Side-chain replacements in a minibinder against gamma-crystallin S

Gamma-crystallin S is a structural protein of the vertebrate eye lens. The site considered here combined a short helix with neighbouring loops and strands, presenting charged, aromatic and aliphatic side chains to a helical binder of 88 residues. No binding was measured, and every structure and outcome described was predicted by computation.

The target sequence was: MTGTPVLPFVCPVSQITFYEDKNFQGRHYDSDCDCTDFHMYLSRCNSIRVEGGTWAVYERPNFAGYMYILPRGEYPEYQHWMGLNDRLSSCSAVHLSSGGQYKIQIFEKGDFTGQMYETTEDCPSIMEQFHMREVHSCKVLEGAWIFYELPNYRGRQYLLDKKEYRKPIDWGAASPAIQSFRRIVE

The starting binder was: DEKEKILEFFTKELKEVLKEEEILRKLYEDYLKRNSGKKISFEEFLKKYLKVVVYNFYRIYFKNWSLFKKLEKSIDELIDYLVKKFFQ

Structure prediction before any mutation:
């Protein structure tokens, strides 16, 4: 017995396209789902089109290395996604809650101890807003967030989904030096 | 007009970024480790990095890419100027 077909919300032929050369030139690789390794098909990536959704793109296969968050839009060269080279090898879709709820708790010490601060808003400077120099654990209660190692959304970035992170390695960082963070909005 | 306001914003922000030389040198060392086999000078790295800073701020705060394209040459000239002053 089959039920009524469940149609996805209208989905274009591709959601993200990676181009070998700047300005959407050269060979390209199209995807509408997570890809653990497209480097074999495209050894360099110098431009990207995101036609739908928000994507995390990674320098190395299997969602490893430096990561960048790309909302819908055009990225005619790699500096547009905060990259400093043309190496990308994997990508995953970022799942954003419709309705736009956001809440995060950051903690001075690991395992959700020490001073805690909670916010629903972007934070361009953790030092200025919370008088903290480091974040050792956090709980993402609602939404998805980006941690940045420097103030004003600069430096290496890390994706945080709705879950608990007991220590920096749990969000992929070797260091607790997080200085800003913002919501991932569509 | 709006173009001048955007350029003034970036002049201020990029000057602040350039004040933190120790951070910039650490970022450069990390870049070299990640990109072994092709070396660029610290000066060339700073030009690349400041362009990243500009694009990031523009995507976060302004979101008008047609206007941004009209400003690209002016932004490149600003970056070249500020980096030159950094080494004086």
């Amino acid at each position: 017995m089959t039920g009524t077909p469940v149609l996805p919300f209208v989905c274009p032929v591709s959601q993200i396209t990676f181009y070998e050369d700047k300005n959407f030139q050269g060979r390209h690789y199209d995807s509408d789902c997570d890809c653990t390794d497209f480097h074999m098909y495209l050894s360099r990536c110098n431009s990207i089109r995101v036609e739908g959704g928000t994507w995390a793109v990674y320098e190395r296969p299997n969602f490893a290395g430096y990561m960048y968050i790309l909302p819908r839009g055009e990225y005619p060269e790699y500096q547009h996604w905060m990259g400093l080279n043309d190496r990308l090898s994997s990508c995953s879709a970022v799942h954003l809650s419709s309705g736009g709820q956001y809440k995060i708790q950051i903690f001075e010490k690991g395992d959700f101890t020490g001073q805690m601060y909670e916010t629903t808003e972007d934070c361009p400077s953790i030092m200025e807003q919370f008088h903290m120099r480091e974040v050792h654990s956090c709980k993402v209660l609602e939404g998805a967030w980006i941690f940045y190692e420097l103030p004003n959304y600069r430096g290496r970035q890390y994706l945080l989904d709705k879950k608990e992170y007991r220590k920096p390695i749990d969000w992929g960082a070797a260091s607790p030096a997080i200085q800003s963070f913002r919501r991932i909005v569509e | 007009d709006e173009k001048e306001k955007i350029l003034e914003f970036f002049t201020k922000e990029l000057k602040e970024v350039l004040k933190e030389e120790e951070i910039l040198r650490k970022l450069y060392e990390d870049y070299l480790k990640r990109n072994s086999g092709k070396k660029i000078s610290f000066e060339e790295f700073l030009k690349k990095y400041l362009k990243v800073v500009v694009y990031n701020f523009y995507r976060i705060y302004f979101k008008n890419w047609s206007l941004f394209k009209k400003l690209e040459k002016s932004i490149d000239e600003l970056i070249d100027y500020l980096v030159k002053k950094f080494f004086q």

In the first mutant, E20V with K48I, predicted binding was weaker than in the starting design. Position 20 made no steady contact either way. On the binder's third helix, I48 still lay against target L84 but could not supply lysine's hydrogen bond to Y78, a plausible source of the loss.

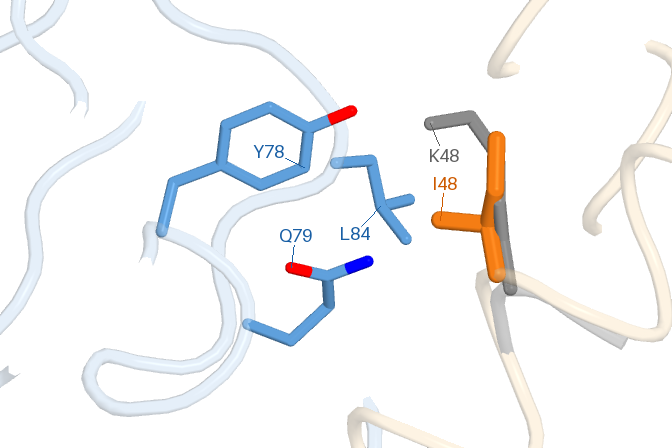
K48I, with the old side chain gray, the new one orange and target Y78, Q79 and L84 blue. The close-ups each come from a single predicted structure, whose polar contacts are dashed; the discussion ignores those that don't recur across predictions.

Between the starting design and mutant R34H with R59N, the better predicted binder was by far the starting design. R34, on the second helix, had formed a salt bridge with target E59 and rested on Y66, while binder R59 had hydrogen-bonded to target H80. The mutant could not be placed reliably, so its contacts were unknown.

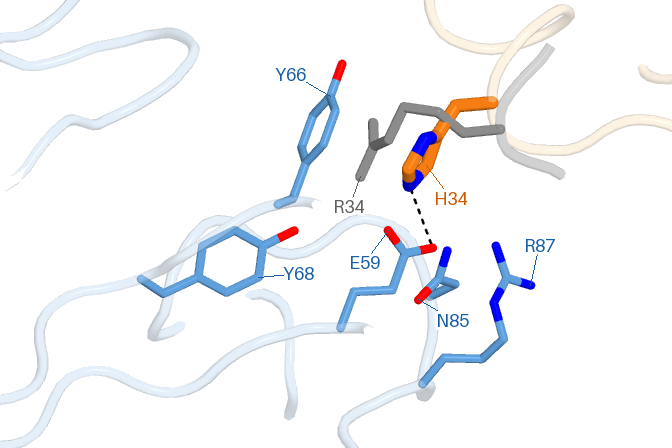
R34H beside target E59, Y66 and R87.

N35Y with K51L lowered the computed affinity. In a binder loop, Y35 touched target N85 without the former hydrogen bond. On the third helix, L51 exchanged a salt bridge to target E77 for contact with Q79. Packing apparently substituted poorly for these polar links.

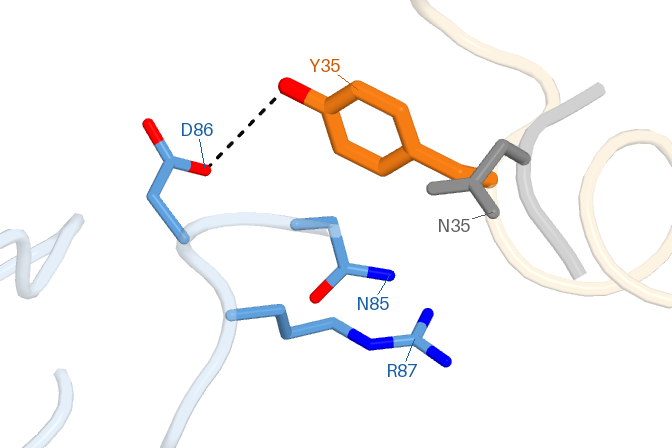
N35Y beside target N85, D86 and R87.

Were R34K and F57E adopted, the target was expected to be held far more weakly. K34 kept the positive charge and touched target E59 and Y66, but formed no salt bridge. Binder E57 traded aromatic packing on target N152 for a salt bridge to R154, which evidently did not rescue the pair.

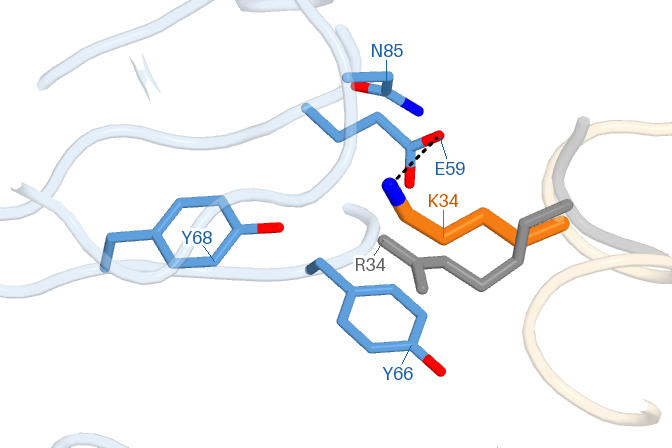
R34K beside target E59 and Y66.

V52S with F68L was examined next, and enhanced predicted binding, becoming the best design so far. The smaller S52, on the third helix, kept target Q79 and M82 but released L84, while L68 on the fourth helix only grazed target H80. Binder N35 gained a hydrogen bond to target R87. Reduced crowding at position 52 may have helped, although neither replacement was tested alone.

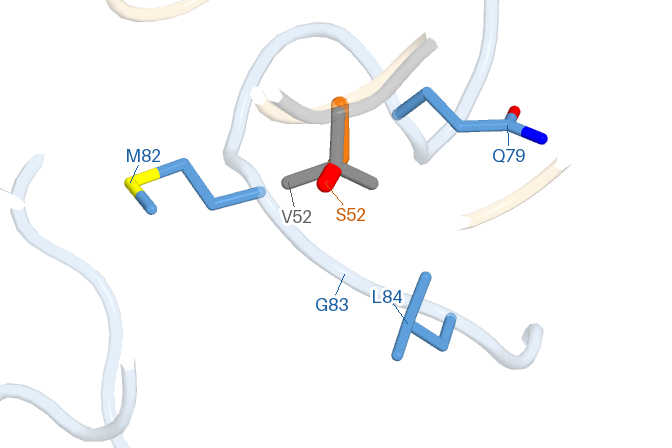
V52S beside target Q79, M82 and L84.

Carrying K48I and K51N, the binder was predicted to be much weaker than the best design so far. The lysines' hydrogen bond to target Y78 and salt bridge to E77 both disappeared, leaving I48 against target Q79 and N51 scarcely reaching it.

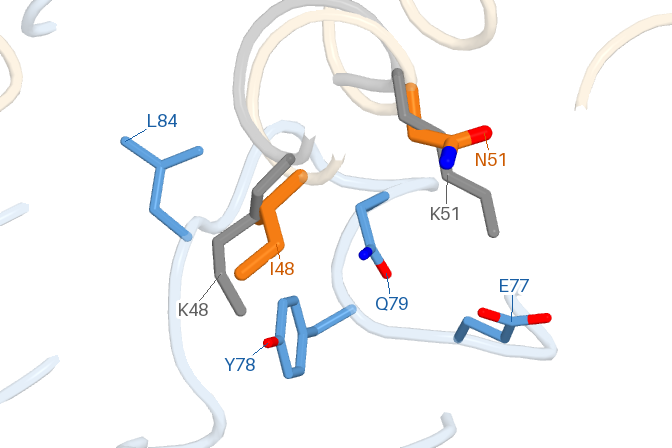
K48I and K51N beside target E77, Y78, Q79 and L84.

With K51H alone, the modelled association was also far weaker. Lysine had paired with target E77 and leaned on Q79, whereas histidine found no lasting partner. This suggested a need for both reach and positive charge.

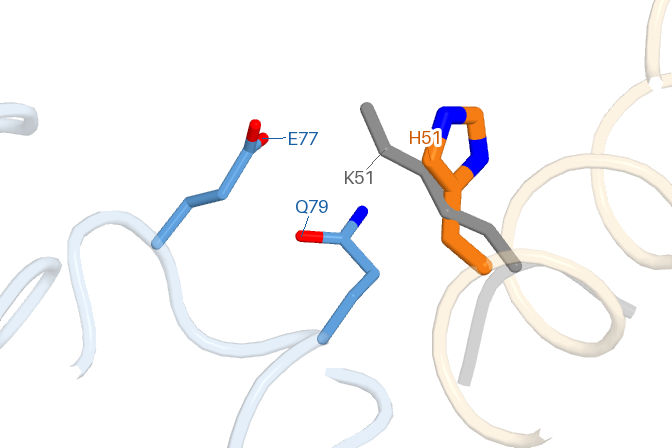
K51H beside target E77 and Q79.

Comparing Y61I with the best design so far, the prediction strongly preferred the latter. Y61, on the third helix, had only brushed target Y153, and the mutant yielded no dependable bound arrangement. The contacts did not explain so large a loss.

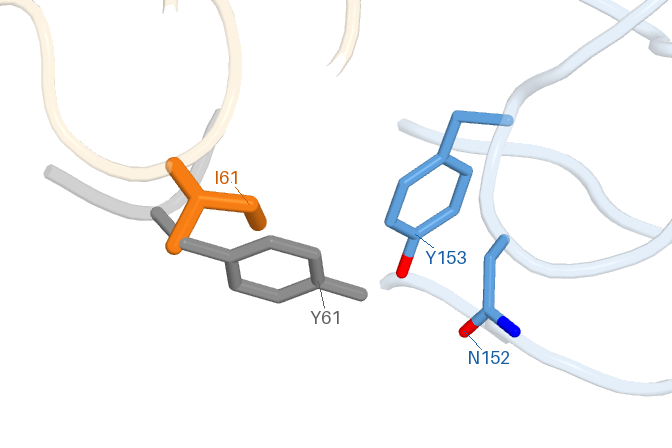
Y61I beside target N152 and Y153.

F45D sharply decreased predicted affinity. F45, on the same helix, had made only marginal contact with target L84, and the mutant's placement was uncertain. A charge in place of the ring may have disturbed the binder's own hydrophobic packing.

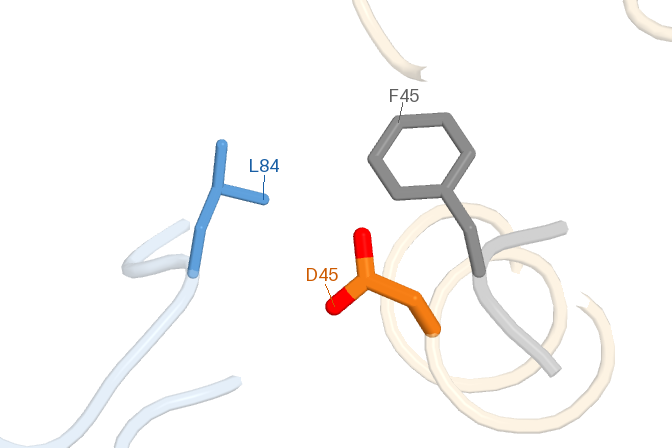
F45D beside target L84.

With S52A and W65M adopted, the target was expected to be held more tightly, and both were carried forward. A52 kept the contacts with target Q79 and M82, suggesting that the hydroxyl was dispensable. On the fourth helix, M65 lightly touched target H80, where tryptophan had by then no steady contact. Their contributions could not be separated.

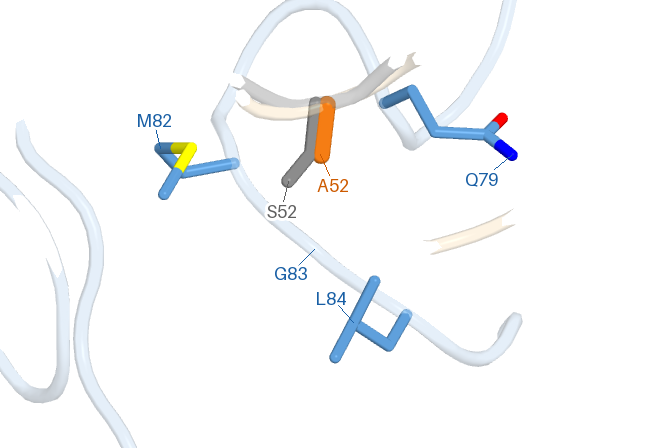
S52A beside target Q79 and M82.

When Y49Q was examined, computed binding was greatly diminished. This third-helix tyrosine had skimmed target L84, L150 and R154, whereas glutamine just reached M82. Binder Y31 and F45 also lost their packing on target L84, so the ring may have supported a wider hydrophobic cluster.

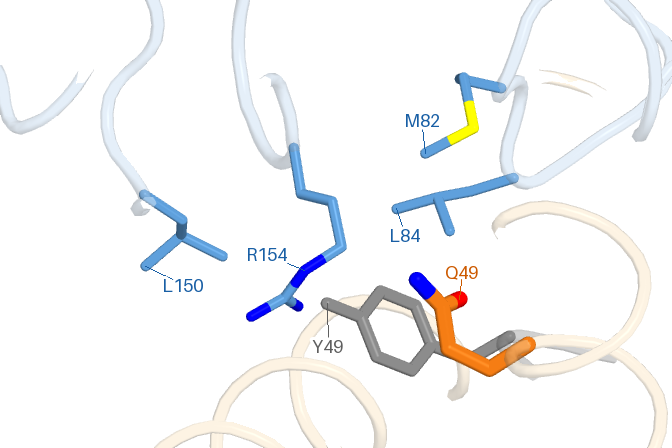
Y49Q beside target M82, L84, L150 and R154.

Bearing I23L and R34S on its second helix, the binder was predicted to be far weaker. L23 preserved the contact with target L150. S34 kept only the backbone hydrogen bond to target R87, losing E59 and Y66, and binder D30 also lost its bond to target Y66. Shortening the arginine was thus the likelier cause.

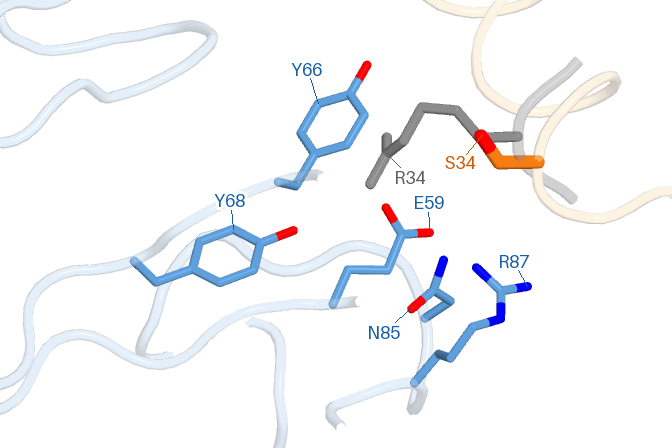
R34S beside target E59, Y66 and R87.

In mutant R34Y with R59M, modelled binding was much weaker, and no trustworthy complex emerged. Tyrosine could not reproduce the salt bridge to target E59, nor methionine the arginine's hydrogen bonds to target H80 and the E74 backbone. Bulk alone appeared insufficient.

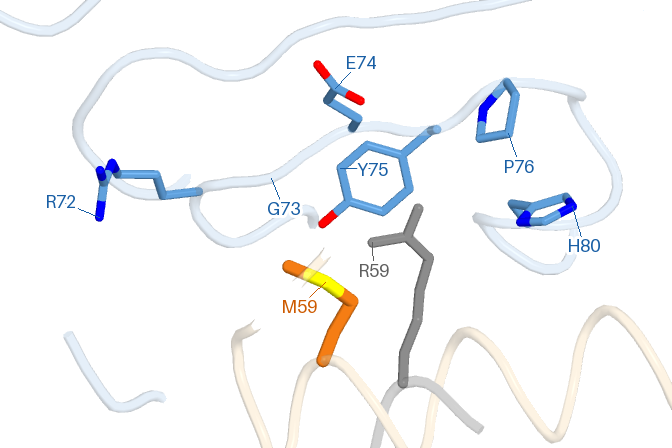
R59M beside target E74, Y75 and H80.

Of the best design so far and mutant D30E with K48N, the former was the better predicted binder. E30 lost the hydrogen bond to target Y66 despite keeping its charge. Binder N48 stayed against target L84 and bonded to its backbone and to Q79, but gave up Y78. The new bonds seemingly did not repay the old.

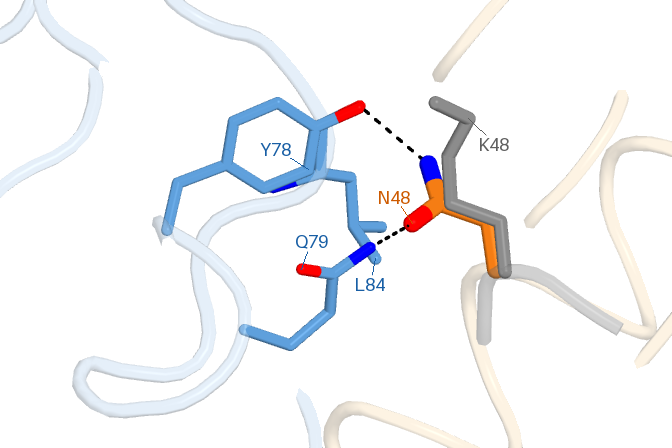
K48N beside target Y78, Q79 and L84.

N56Y increased the computed affinity and became the best design so far. On the third helix, asparagine had touched target M82 and bonded to the Y153 backbone. Tyrosine gave up that bond, but lay against both W81 and M82 of the target and hydrogen-bonded to Y148 and R182. A ring tipped with a hydroxyl probably suited this hydrophobic patch with polar groups beyond it.

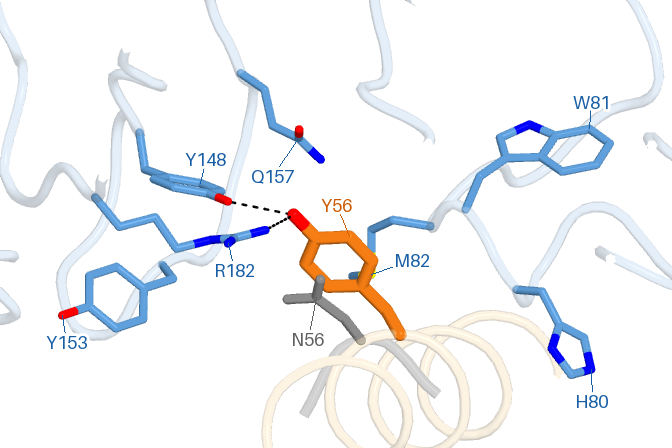
N56Y beside target W81, M82, Y148 and R182.

Were A52V and Y56N adopted, restoring two starting residues, the predicted hold on the target would be far looser. V52 regained target L84, and N56 regained the target's Y153 backbone while losing W81, Y148 and R182. This agreed with the tyrosine's benefit, though valine's share remained unresolved.

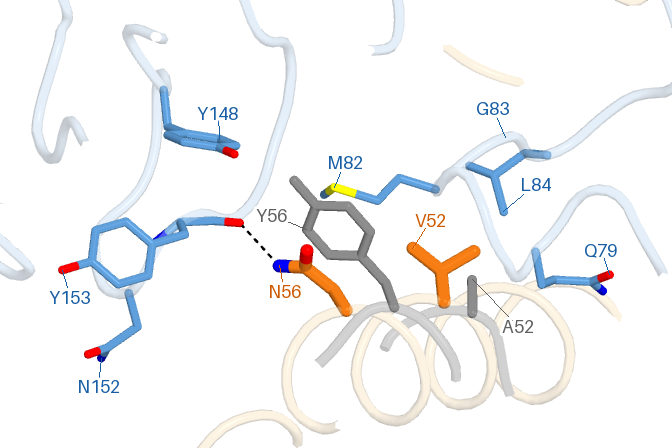
A52V and Y56N beside target Q79, M82, L84, Y148 and Y153.

On examination, A52G greatly diminished predicted binding. Without the methyl group, position 52 hardly met target Q79 and M82, and the binder's hydrogen bonds to target N85 and Y78 were lost. Glycine may have both left a gap and loosened the helix.

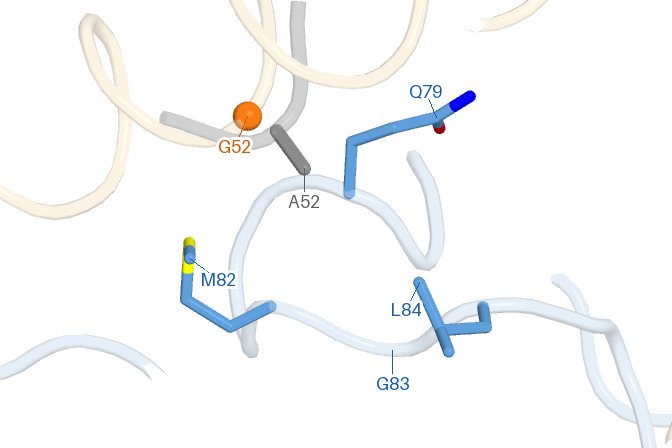
A52G beside target Q79 and M82.

The best design overall carried V52A, N56Y, W65M and F68L, and was predicted to bind far better than the starting design.

Its sequence was: DEKEKILEFFTKELKEVLKEEEILRKLYEDYLKRNSGKKISFEEFLKKYLKAVVYYFYRIYFKNMSLLKKLEKSIDELIDYLVKKFFQ

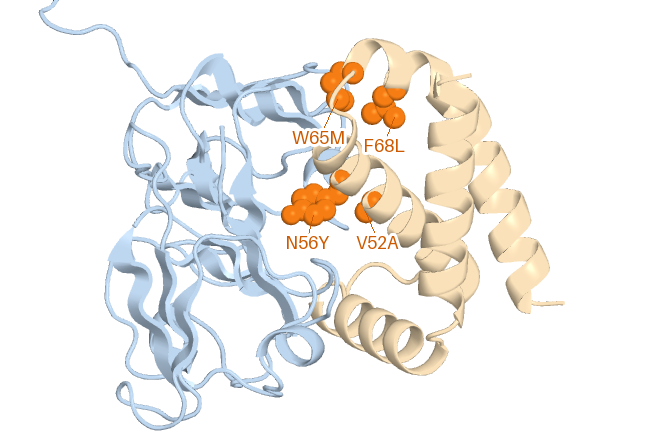
The final complex, with the target pale blue, the binder pale orange and side chains differing from the start as orange spheres.

Taken together, the predictions favored a binder whose third helix covered the target from E77 to L84. Along that helix they preferred a small side chain at position 52, alanine but not glycine, against target Q79 and M82, and tyrosine at 56 to combine packing with hydrogen bonds. They also favored keeping the binder's aromatic F45, Y49 and Y61, even where direct contact looked slight. Binder M65 and L68 accompanied improvements but had no separately demonstrated role.

Around this centre, the predictions favored long, positively charged binder residues: R34 for target E59 and Y66, K48 for target Y78, K51 for target E77, and R59 for target H80 and the E74 backbone. Only K51 was tested alone, but every mutant altering one of these four fared worse. The changes to avoid, on this computed evidence, were shortening or neutralizing those side chains, removing the third helix's aromatic rings, and leaving position 52 with no side chain at all.